A minibinder against bacterial ribosomal protein uS11

The surface we are looking at is a set of beta strands, bordered by loops and short stretches of helix. It belongs to our target, uS11, a protein of the small subunit of the bacterial ribosome, and the binder that is to cover it is a helical miniprotein of 64 residues.

Here is the target: MAQARKKKTIRLDRARVHVHSTFNNTIITVTDLTGNAVGWQSGGTAGFTGSRKGTPYAAQLATQAVVRDLKEYGVRSVIVTVDGTGSGRQAVVQTLRSLGIQVEEVRNVTPVSHS

And here is the starting binder: NPYAERFLRLLREYGDDDSEGKLSEKQNDIIEKAGKKIAYERDPEKLKKMIKKLRKEIEEAVNQ

Predicted starting complex, target first:
């Protein structure tokens, strides 16, 4: 039996980036296309506390960590879903693009669906 | 229903910007700590238990 190990690193072609943005925090969850989480970042993991977790700057820093995860997985493009109305939502999308991640779609998942 | 989406729905129900009040800094920290575990949990029974526990902790902190 070969000594080569199976890869333990997550490898994804495309991922979903779920942004929950409020005035008091931005929470970013990275999943594969089936919804299994492969990454988690927030204003808190970026080092902020209190309502400063919801600032665009906190969202920017949290998204930098997301990009590191995405690049480690080999992800080049994402589908972004946004929930909430906080000021960090645009910062996430802008930061993803500026760091070289192709944003295929930005979808608002707030309950305003056609049904 | 993906468990990341379950967690996101819980955040909206009890989130910092809900219509009735504000999540305290401590409660927000509780959510962030639990969120990582919930996002990575694959066992449906453990996930259900973790979400129920999280809801209880948030509600106790909010209703105090």
């Amino acid at each position: 039996m070969a000594q080569a190990r199976k890869k333990k690193t997550i490898r994804l072609d495309r991922a979903r980036v779920h942004v929950h943005s409020t005035f008091n925090n931005t929470i970013i969850t990275v999943t594969d296309l089936t919804g299994n989480a492969v990454g988690w970042q927030s204003g808190g993991t970026a080092g902020f506390t209190g309502s400063r977790k919801g600032t665009p700057y906190a969202a920017q820093l949290a998204t930098q960590a997301v990009v590191r995860d995405l690049k480690e997985y080999g992800v080049r493009s994402v589908i972004v879903t946004v929930d909430g109305t906080g000021s960090g939502r645009q910062a996430v999308v802008q930061t993803l693009r500026s760091l070289g991640i192709q944003v295929e779609e930005v979808r608002n998942v707030t309950p305003v669906s056609h049904s | 229903n993906p468990y990341a989406e379950r967690f996101l729905r819980l955040l909206r129900e009890y989130g910092d910007d809900d219509s009735e009040g504000k999540l305290s800094e401590k409660q927000n920290d509780i959510i962030e700590k639990a969120g990582k575990k919930i996002a990575y949990e694959r066992d449906p029974e453990k996930l259900k238990k973790m979400i129920k526990k999280l809801r209880k902790e948030i509600e106790e902190a909010v209703n105090q």

Every structure and binding outcome here is computed rather than measured. Each candidate is built from the best design so far, which I call the reference, and compared with it. Substitutions are always in the binder.

We begin with Leu11→Ser/Tyr40→Ile, in the first and second helices respectively. The starting binder has no reliable placement on the target, so there are no old contacts to describe. As far as predicted binding goes, the pair is beneficial, and it becomes the reference. Ser11 hydrogen bonds to target Trp40, while Ile40 only grazes target Val38. A small polar side chain may suit the edge of that indole ring, though either substitution could be responsible.

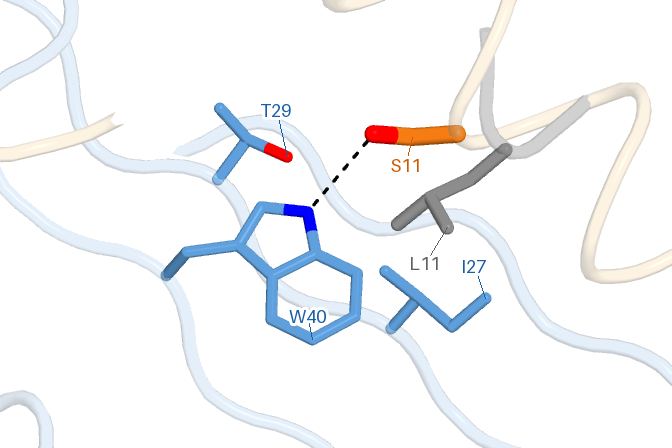
Leu11→Ser near target Ile27, Thr29 and Trp40, with the old binder laid onto the new pose, the old side chain gray, the new one orange and target residues blue. Dashes in these pictures mark polar contacts in a single prediction; some don't hold up in repeat predictions, and the text doesn't count them.

Now take Glu32→Arg/Ala39→Leu/Asp43→Ala. In the second helix, Glu32 hydrogen bonds to target Asn25, Ser42 and the Thr45 backbone, lies against Trp40 and Gly44, and forms a salt bridge with Lys53. Binder Ala39 rests on target Gly39 and Trp40, and the loop residue Asp43 has no lasting contact. After these substitutions, predicted affinity is far lower. The binder has no dependable pose, perhaps because arginine brings a positive charge toward the lysine, but the three effects are entangled.

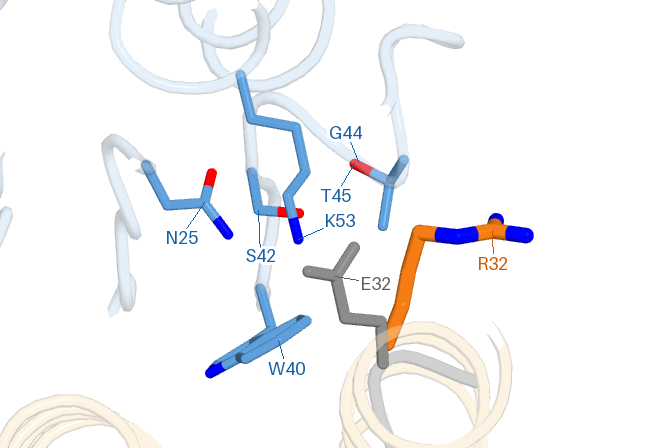
Glu32→Arg laid onto the earlier pose, with target Asn25, Trp40, Ser42 and Lys53.

Asp18→Gln removes a charge from the first helix, where the aspartate pairs with target Lys53. The prediction places it far below the reference, with no trustworthy docking. In this particular binder, that salt bridge may be needed to hold the pose.

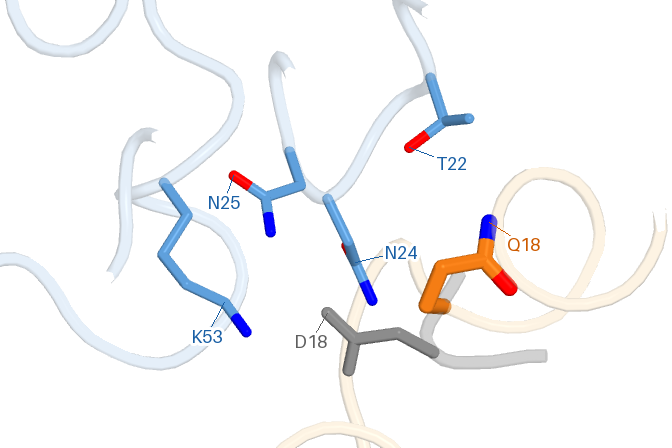
Asp18→Gln laid onto the earlier pose, with target Asn24, Asn25 and Lys53.

Consider Phe7→Ser/Arg42→Glu. Phe7, in the first helix, sits against target Thr29, Ala37 and Trp40. Arg42, in a loop, hydrogen bonds to the target's Ala37 backbone and leans on Val38. Modelled binding worsens sharply, and the placement becomes uncertain. Losing the aromatic ring could explain this, as could reversing the loop residue's charge.

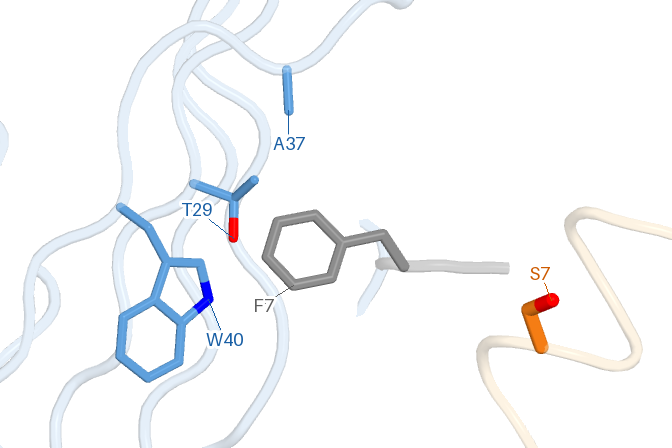
Phe7→Ser laid onto the earlier pose, with target Thr29, Ala37 and Trp40.

Glu32→Met changes only the glutamate that links target Asn25, Ser42, Thr45 and Lys53. The computed call is greatly weakened binding relative to the reference. No convincing pose emerges. Methionine has similar reach but no carboxylate, which suggests that packing cannot replace the polar network.

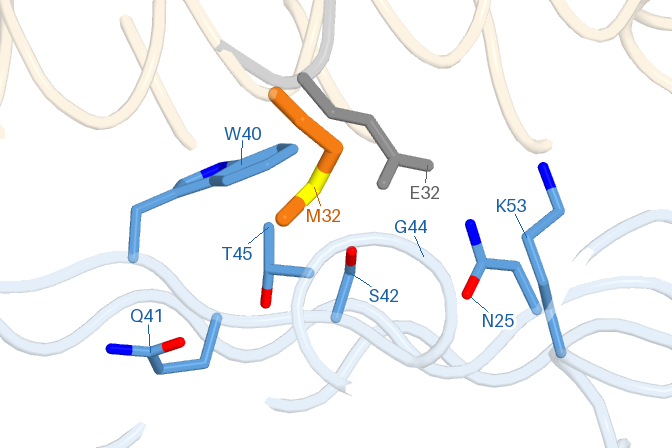
Glu32→Met laid onto the earlier pose, with target Asn25, Ser42, Thr45 and Lys53.

Asn1→Gln/Glu32→Asp shortens that same acid and lengthens the binder's first residue, which hydrogen bonds to target Asn36. Built from the reference, this candidate is predicted to be much the weaker binder. Its pose is unreliable. Aspartate may be too short to reach the glutamate's partners, although Gln1 could contribute.

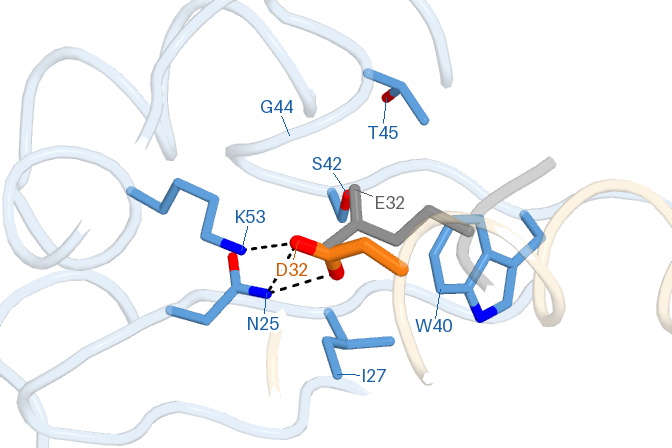
Glu32→Asp with target Asn25, Trp40, Ser42 and Lys53.

Still working from our first candidate, we try Glu25→Lys/Asn28→Gly/Gly35→Leu along the second helix. Glu25 touches target Thr49 and hydrogen bonds to the Gly50 backbone, while binder Asn28 and Gly35 just brush target Lys53 and Trp40, respectively. For predicted binding, the combination is beneficial, and we carry it forward. Leu35 now lies against target Trp40, Lys25 keeps the contact with Thr49, Gly28 has no steady partner, and binder Lys36 loses its packing against target Thr45. Covering the indole with leucine is a plausible gain, but it is not tested alone.

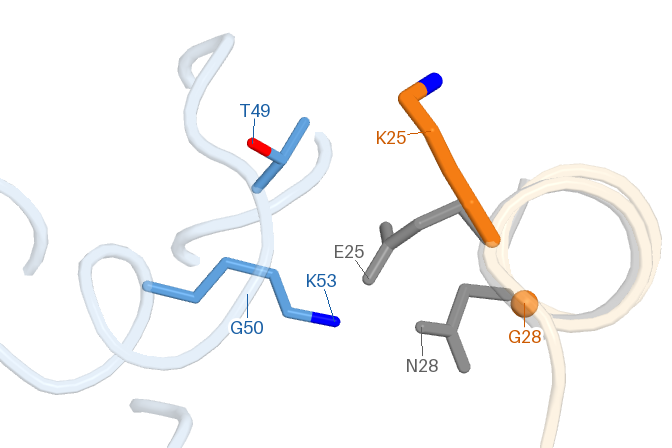
Glu25→Lys/Asn28→Gly with target Thr49, Gly50 and Lys53.

Lys25→Glu restores the original acid where the lysine rests on target Thr49. After this substitution, expected affinity is higher, giving us a new reference. Glu25 only skims target Thr49 and Gly50, while binder Arg42 gains packing against target Ile10. These contacts explain little, though an acid may sit better near target Lys53.

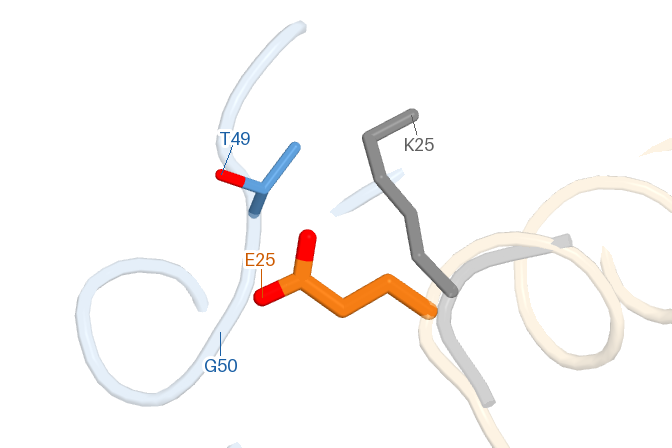
Lys25→Glu with target Thr49 and Gly50.

Next comes Glu32→Arg alone, with the glutamate still bonded to target Asn25, Ser42, Thr45 and Lys53. The calculation puts it far below the reference and finds no secure pose. So arginine is enough to do the damage, probably because it is bulkier, repels the lysine and cannot accept the same hydrogen bonds.

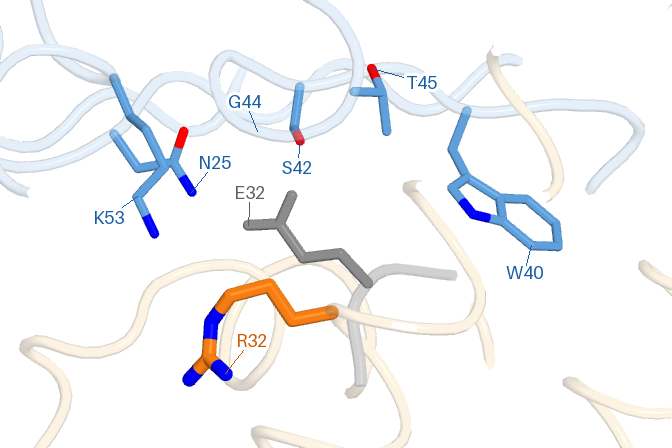
Glu32→Arg with target Asn25, Ser42, Thr45 and Lys53.

Ala4→Met/Lys36→Arg enlarges one residue in each of the first two helices. Ala4 sits on target Gly35, and Lys36 lightly touches target Trp40, Gln41 and Thr45. Predicted binding worsens greatly. Met4 spreads over target Gly35, Asn36 and Ala37, and Arg36 presses on Trp40 and Thr45, but binder Arg42 loses its packing against target Ile10. The extra bulk may shift how the binder sits.

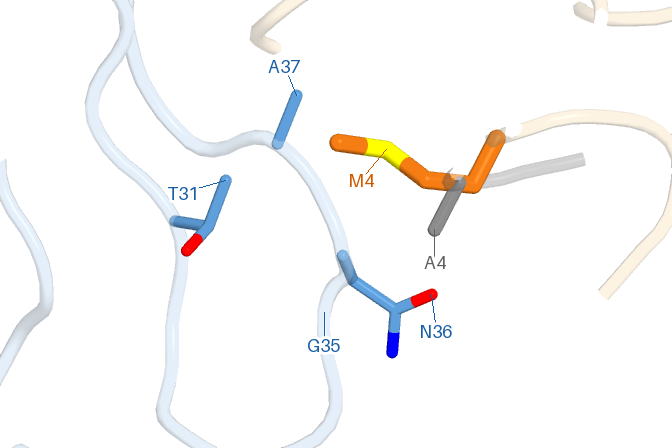
Ala4→Met with target Thr31, Gly35, Asn36 and Ala37.

Asp17→Tyr replaces a first-helix residue with no stable target contact. The computed verdict is essentially unchanged binding, and the reference stays. Tyrosine finds no partner either, presumably because this position lies outside the interface.

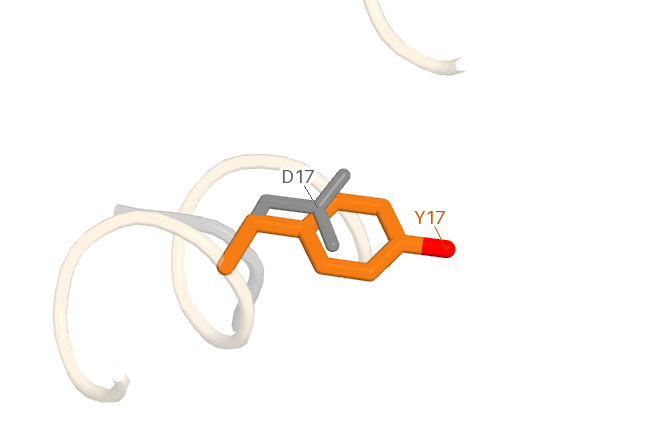
Asp17→Tyr, with no target residue close enough to draw.

We return to Asp18→Gln, with the aspartate still paired to target Lys53. Built from the present reference, this candidate is predicted to be the stronger binder, and we keep it. Gln18 lies against target Asn24 and hydrogen bonds to its backbone and to Asn25. Meanwhile, binder Glu25 forms a salt bridge with target Lys53, settles on Thr49 and bonds to the Gly50 backbone. Why the opposite result from before? The binder now carries Gly28 and Leu35, and in that setting Glu25 seems able to take over the lysine, freeing position 18 for the asparagines.

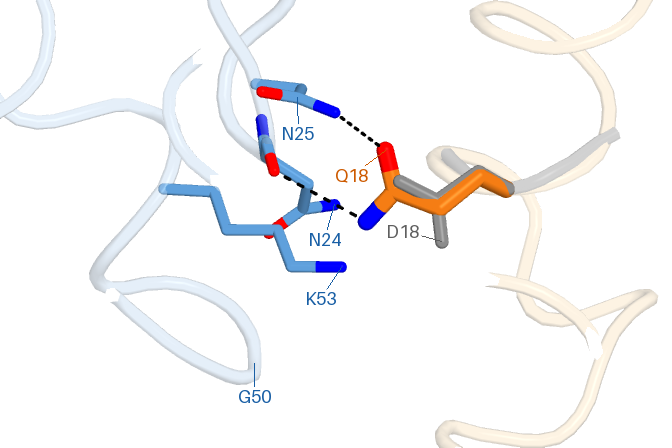
Asp18→Gln with target Asn24, Asn25, Gly50 and Lys53.

Gln18→His puts a ring in place of the amide that links target Asn24 and Asn25. Where modelled binding is concerned, this is detrimental. His18 bonds to Asn24 but not Asn25. Binder Ser19 loses its hydrogen bonds to target Asn24, and Glu25 its packing on Thr49, although binder Asp29 gains a salt bridge to Lys53. The stiffer ring probably fits this polar patch less well.

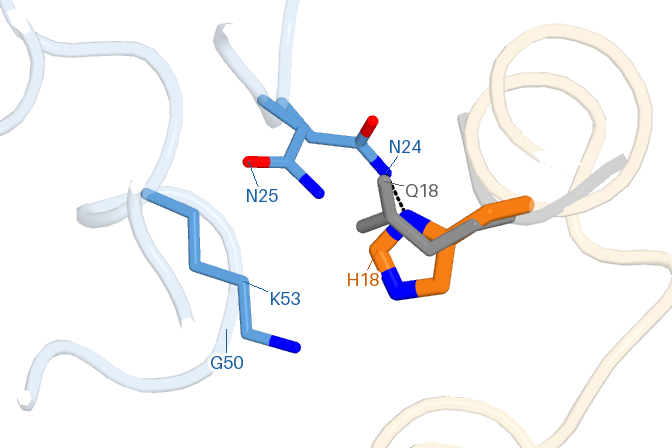
Gln18→His with target Asn24, Asn25, Gly50 and Lys53.

Gly28→Ser adds a small side chain where glycine has no regular contact. Afterward, predicted affinity is about the same, so glycine stays. Serine merely grazes target Lys53, apparently too lightly to matter.

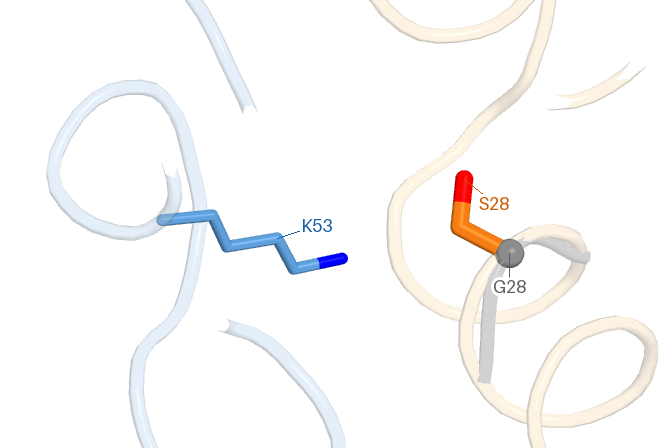
Gly28→Ser with target Lys53.

Glu13→Asp shortens a first-helix acid that has no steady partner on the target. The prediction places it about level with the reference, which we retain. Aspartate also stays clear of the target and keeps the charge, likely leaving the interface undisturbed.

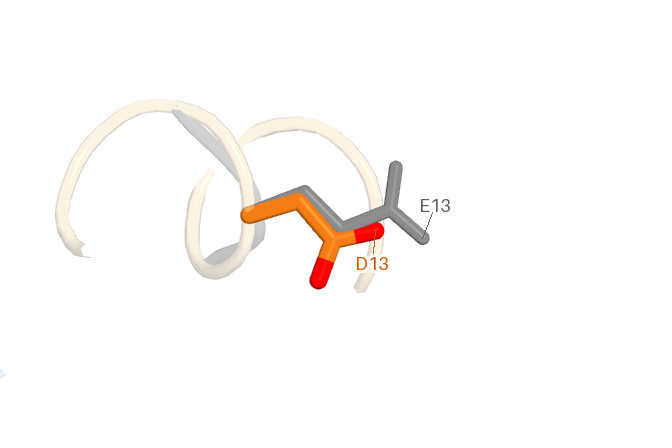
Glu13→Asp, with no target residue near enough to show.

Now consider Tyr14→Trp/Ile40→Trp/Arg42→Met. Tyr14, in the first helix, rests on target Ile27 and Trp40. Ile40 brushes target Val38, and Arg42 brushes Ile10, Ala37 and Val38. Computed binding worsens sharply. Trp14 keeps Ile27 but loses the target's tryptophan, while the binder's new Trp40 and Met42 scarcely reach target Lys6 and Lys8, respectively. Binder Asp29, Glu32 and Lys36 gain contacts, but Gln18 and Ser19 each lose a hydrogen bond to target Asn24. The larger rings may displace the binder, though no single substitution can be blamed.

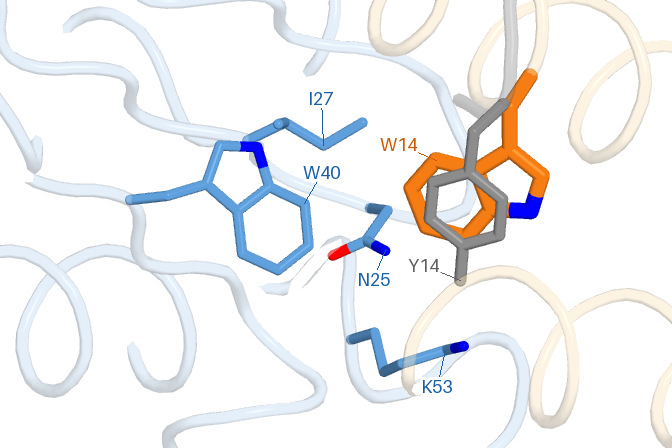
Tyr14→Trp with target Asn25, Ile27, Trp40 and Lys53.

Ala4→Met, this time alone, enlarges the residue resting on target Gly35. The predicted call is weakened binding relative to the reference. Methionine keeps that contact and adds target Thr31, so touching more does not ensure a better fit. Alanine may let the helix approach more closely.

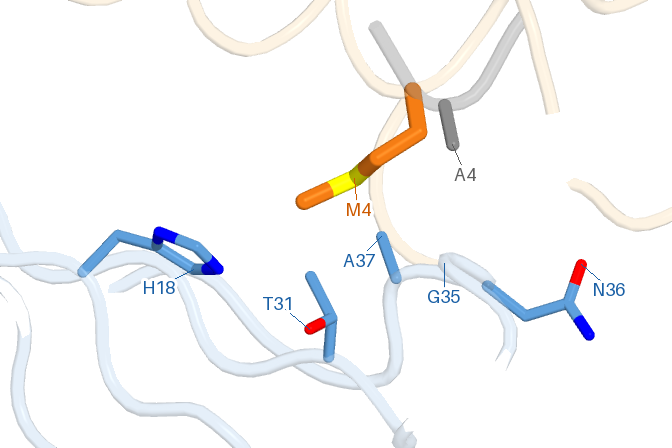
Ala4→Met with target His18, Thr31, Gly35, Asn36 and Ala37.

Asn1→Ser/Leu35→Gly trims the terminal residue, which now skims target Thr34, and removes the leucine lying on target Trp40. Made from the reference, this candidate is expected to be a far weaker binder. It cannot be placed with confidence. Uncovering the indole and loosening the helix are plausible causes, but earlier binders dock with glycine here, and Ser1 may share the blame.

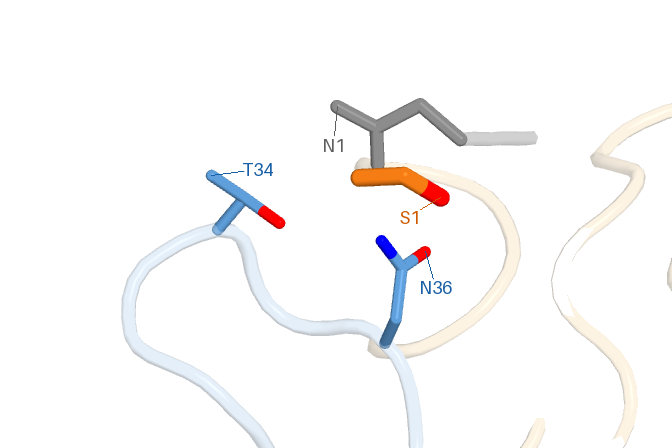
Asn1→Ser with target Thr34 and Asn36.

We try Asp17→Tyr again, now beside Gln18, with the aspartate still lacking a lasting contact. As far as predicted binding goes, it is neutral, and the reference stands. Tyrosine again engages nothing steadily, consistent with a position outside the interface.

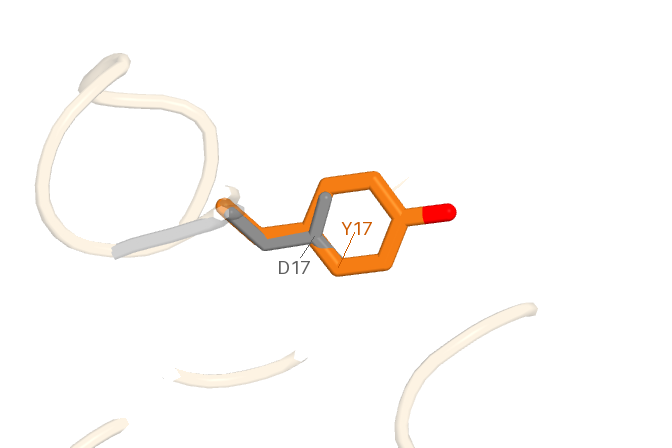
Asp17→Tyr, with no target residue within drawing distance.

The best design overall is therefore the one carrying Leu11→Ser/Asp18→Gln/Asn28→Gly/Gly35→Leu/Tyr40→Ile. It is predicted to bind far better than the start, and its interface is modelled with confidence.

Here is its sequence: NPYAERFLRLSREYGDDQSEGKLSEKQGDIIEKALKKIAIERDPEKLKKMIKKLRKEIEEAVNQ

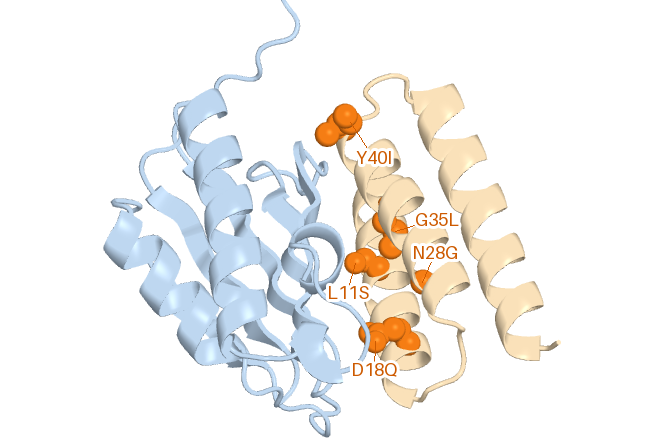
The whole final complex, with the target pale blue, the binder pale orange and side chains that differ from the start as orange spheres.

So what does this target want? The predictions favor a binder that surrounds target Trp40, with Phe7, Tyr14, Leu35 and Ala39 supplying aromatic and aliphatic packing and Ser11 a small hydrogen-bonding group. Beside that cluster, they favor glutamate at binder position 32, joining target Asn25, Ser42 and Lys53. Every candidate that replaces it loses its reliable pose.

Around the edges, they favor a small alanine at binder position 4, an acid at 25, and glutamine at 18 for target Asn24 and Asn25, though that glutamine helps only in the background with Gly28 and Leu35. Binder Leu8 on target His18, Arg12 with His20 and Asp83, Asp16 with His20, and Ser19 with Thr22 and Asn24 complete the modelled interface, but none is tested by substitution.

The predictions argue against positive charge at binder positions 25 and 32, methionine at 4 and histidine at 18. Less certainly, since those changes come in groups, they discourage stripping the side chains at 7 and 35 or enlarging the one at 14. They show nothing gained from the substitutions at 13 and 17, which make no steady contact with the target.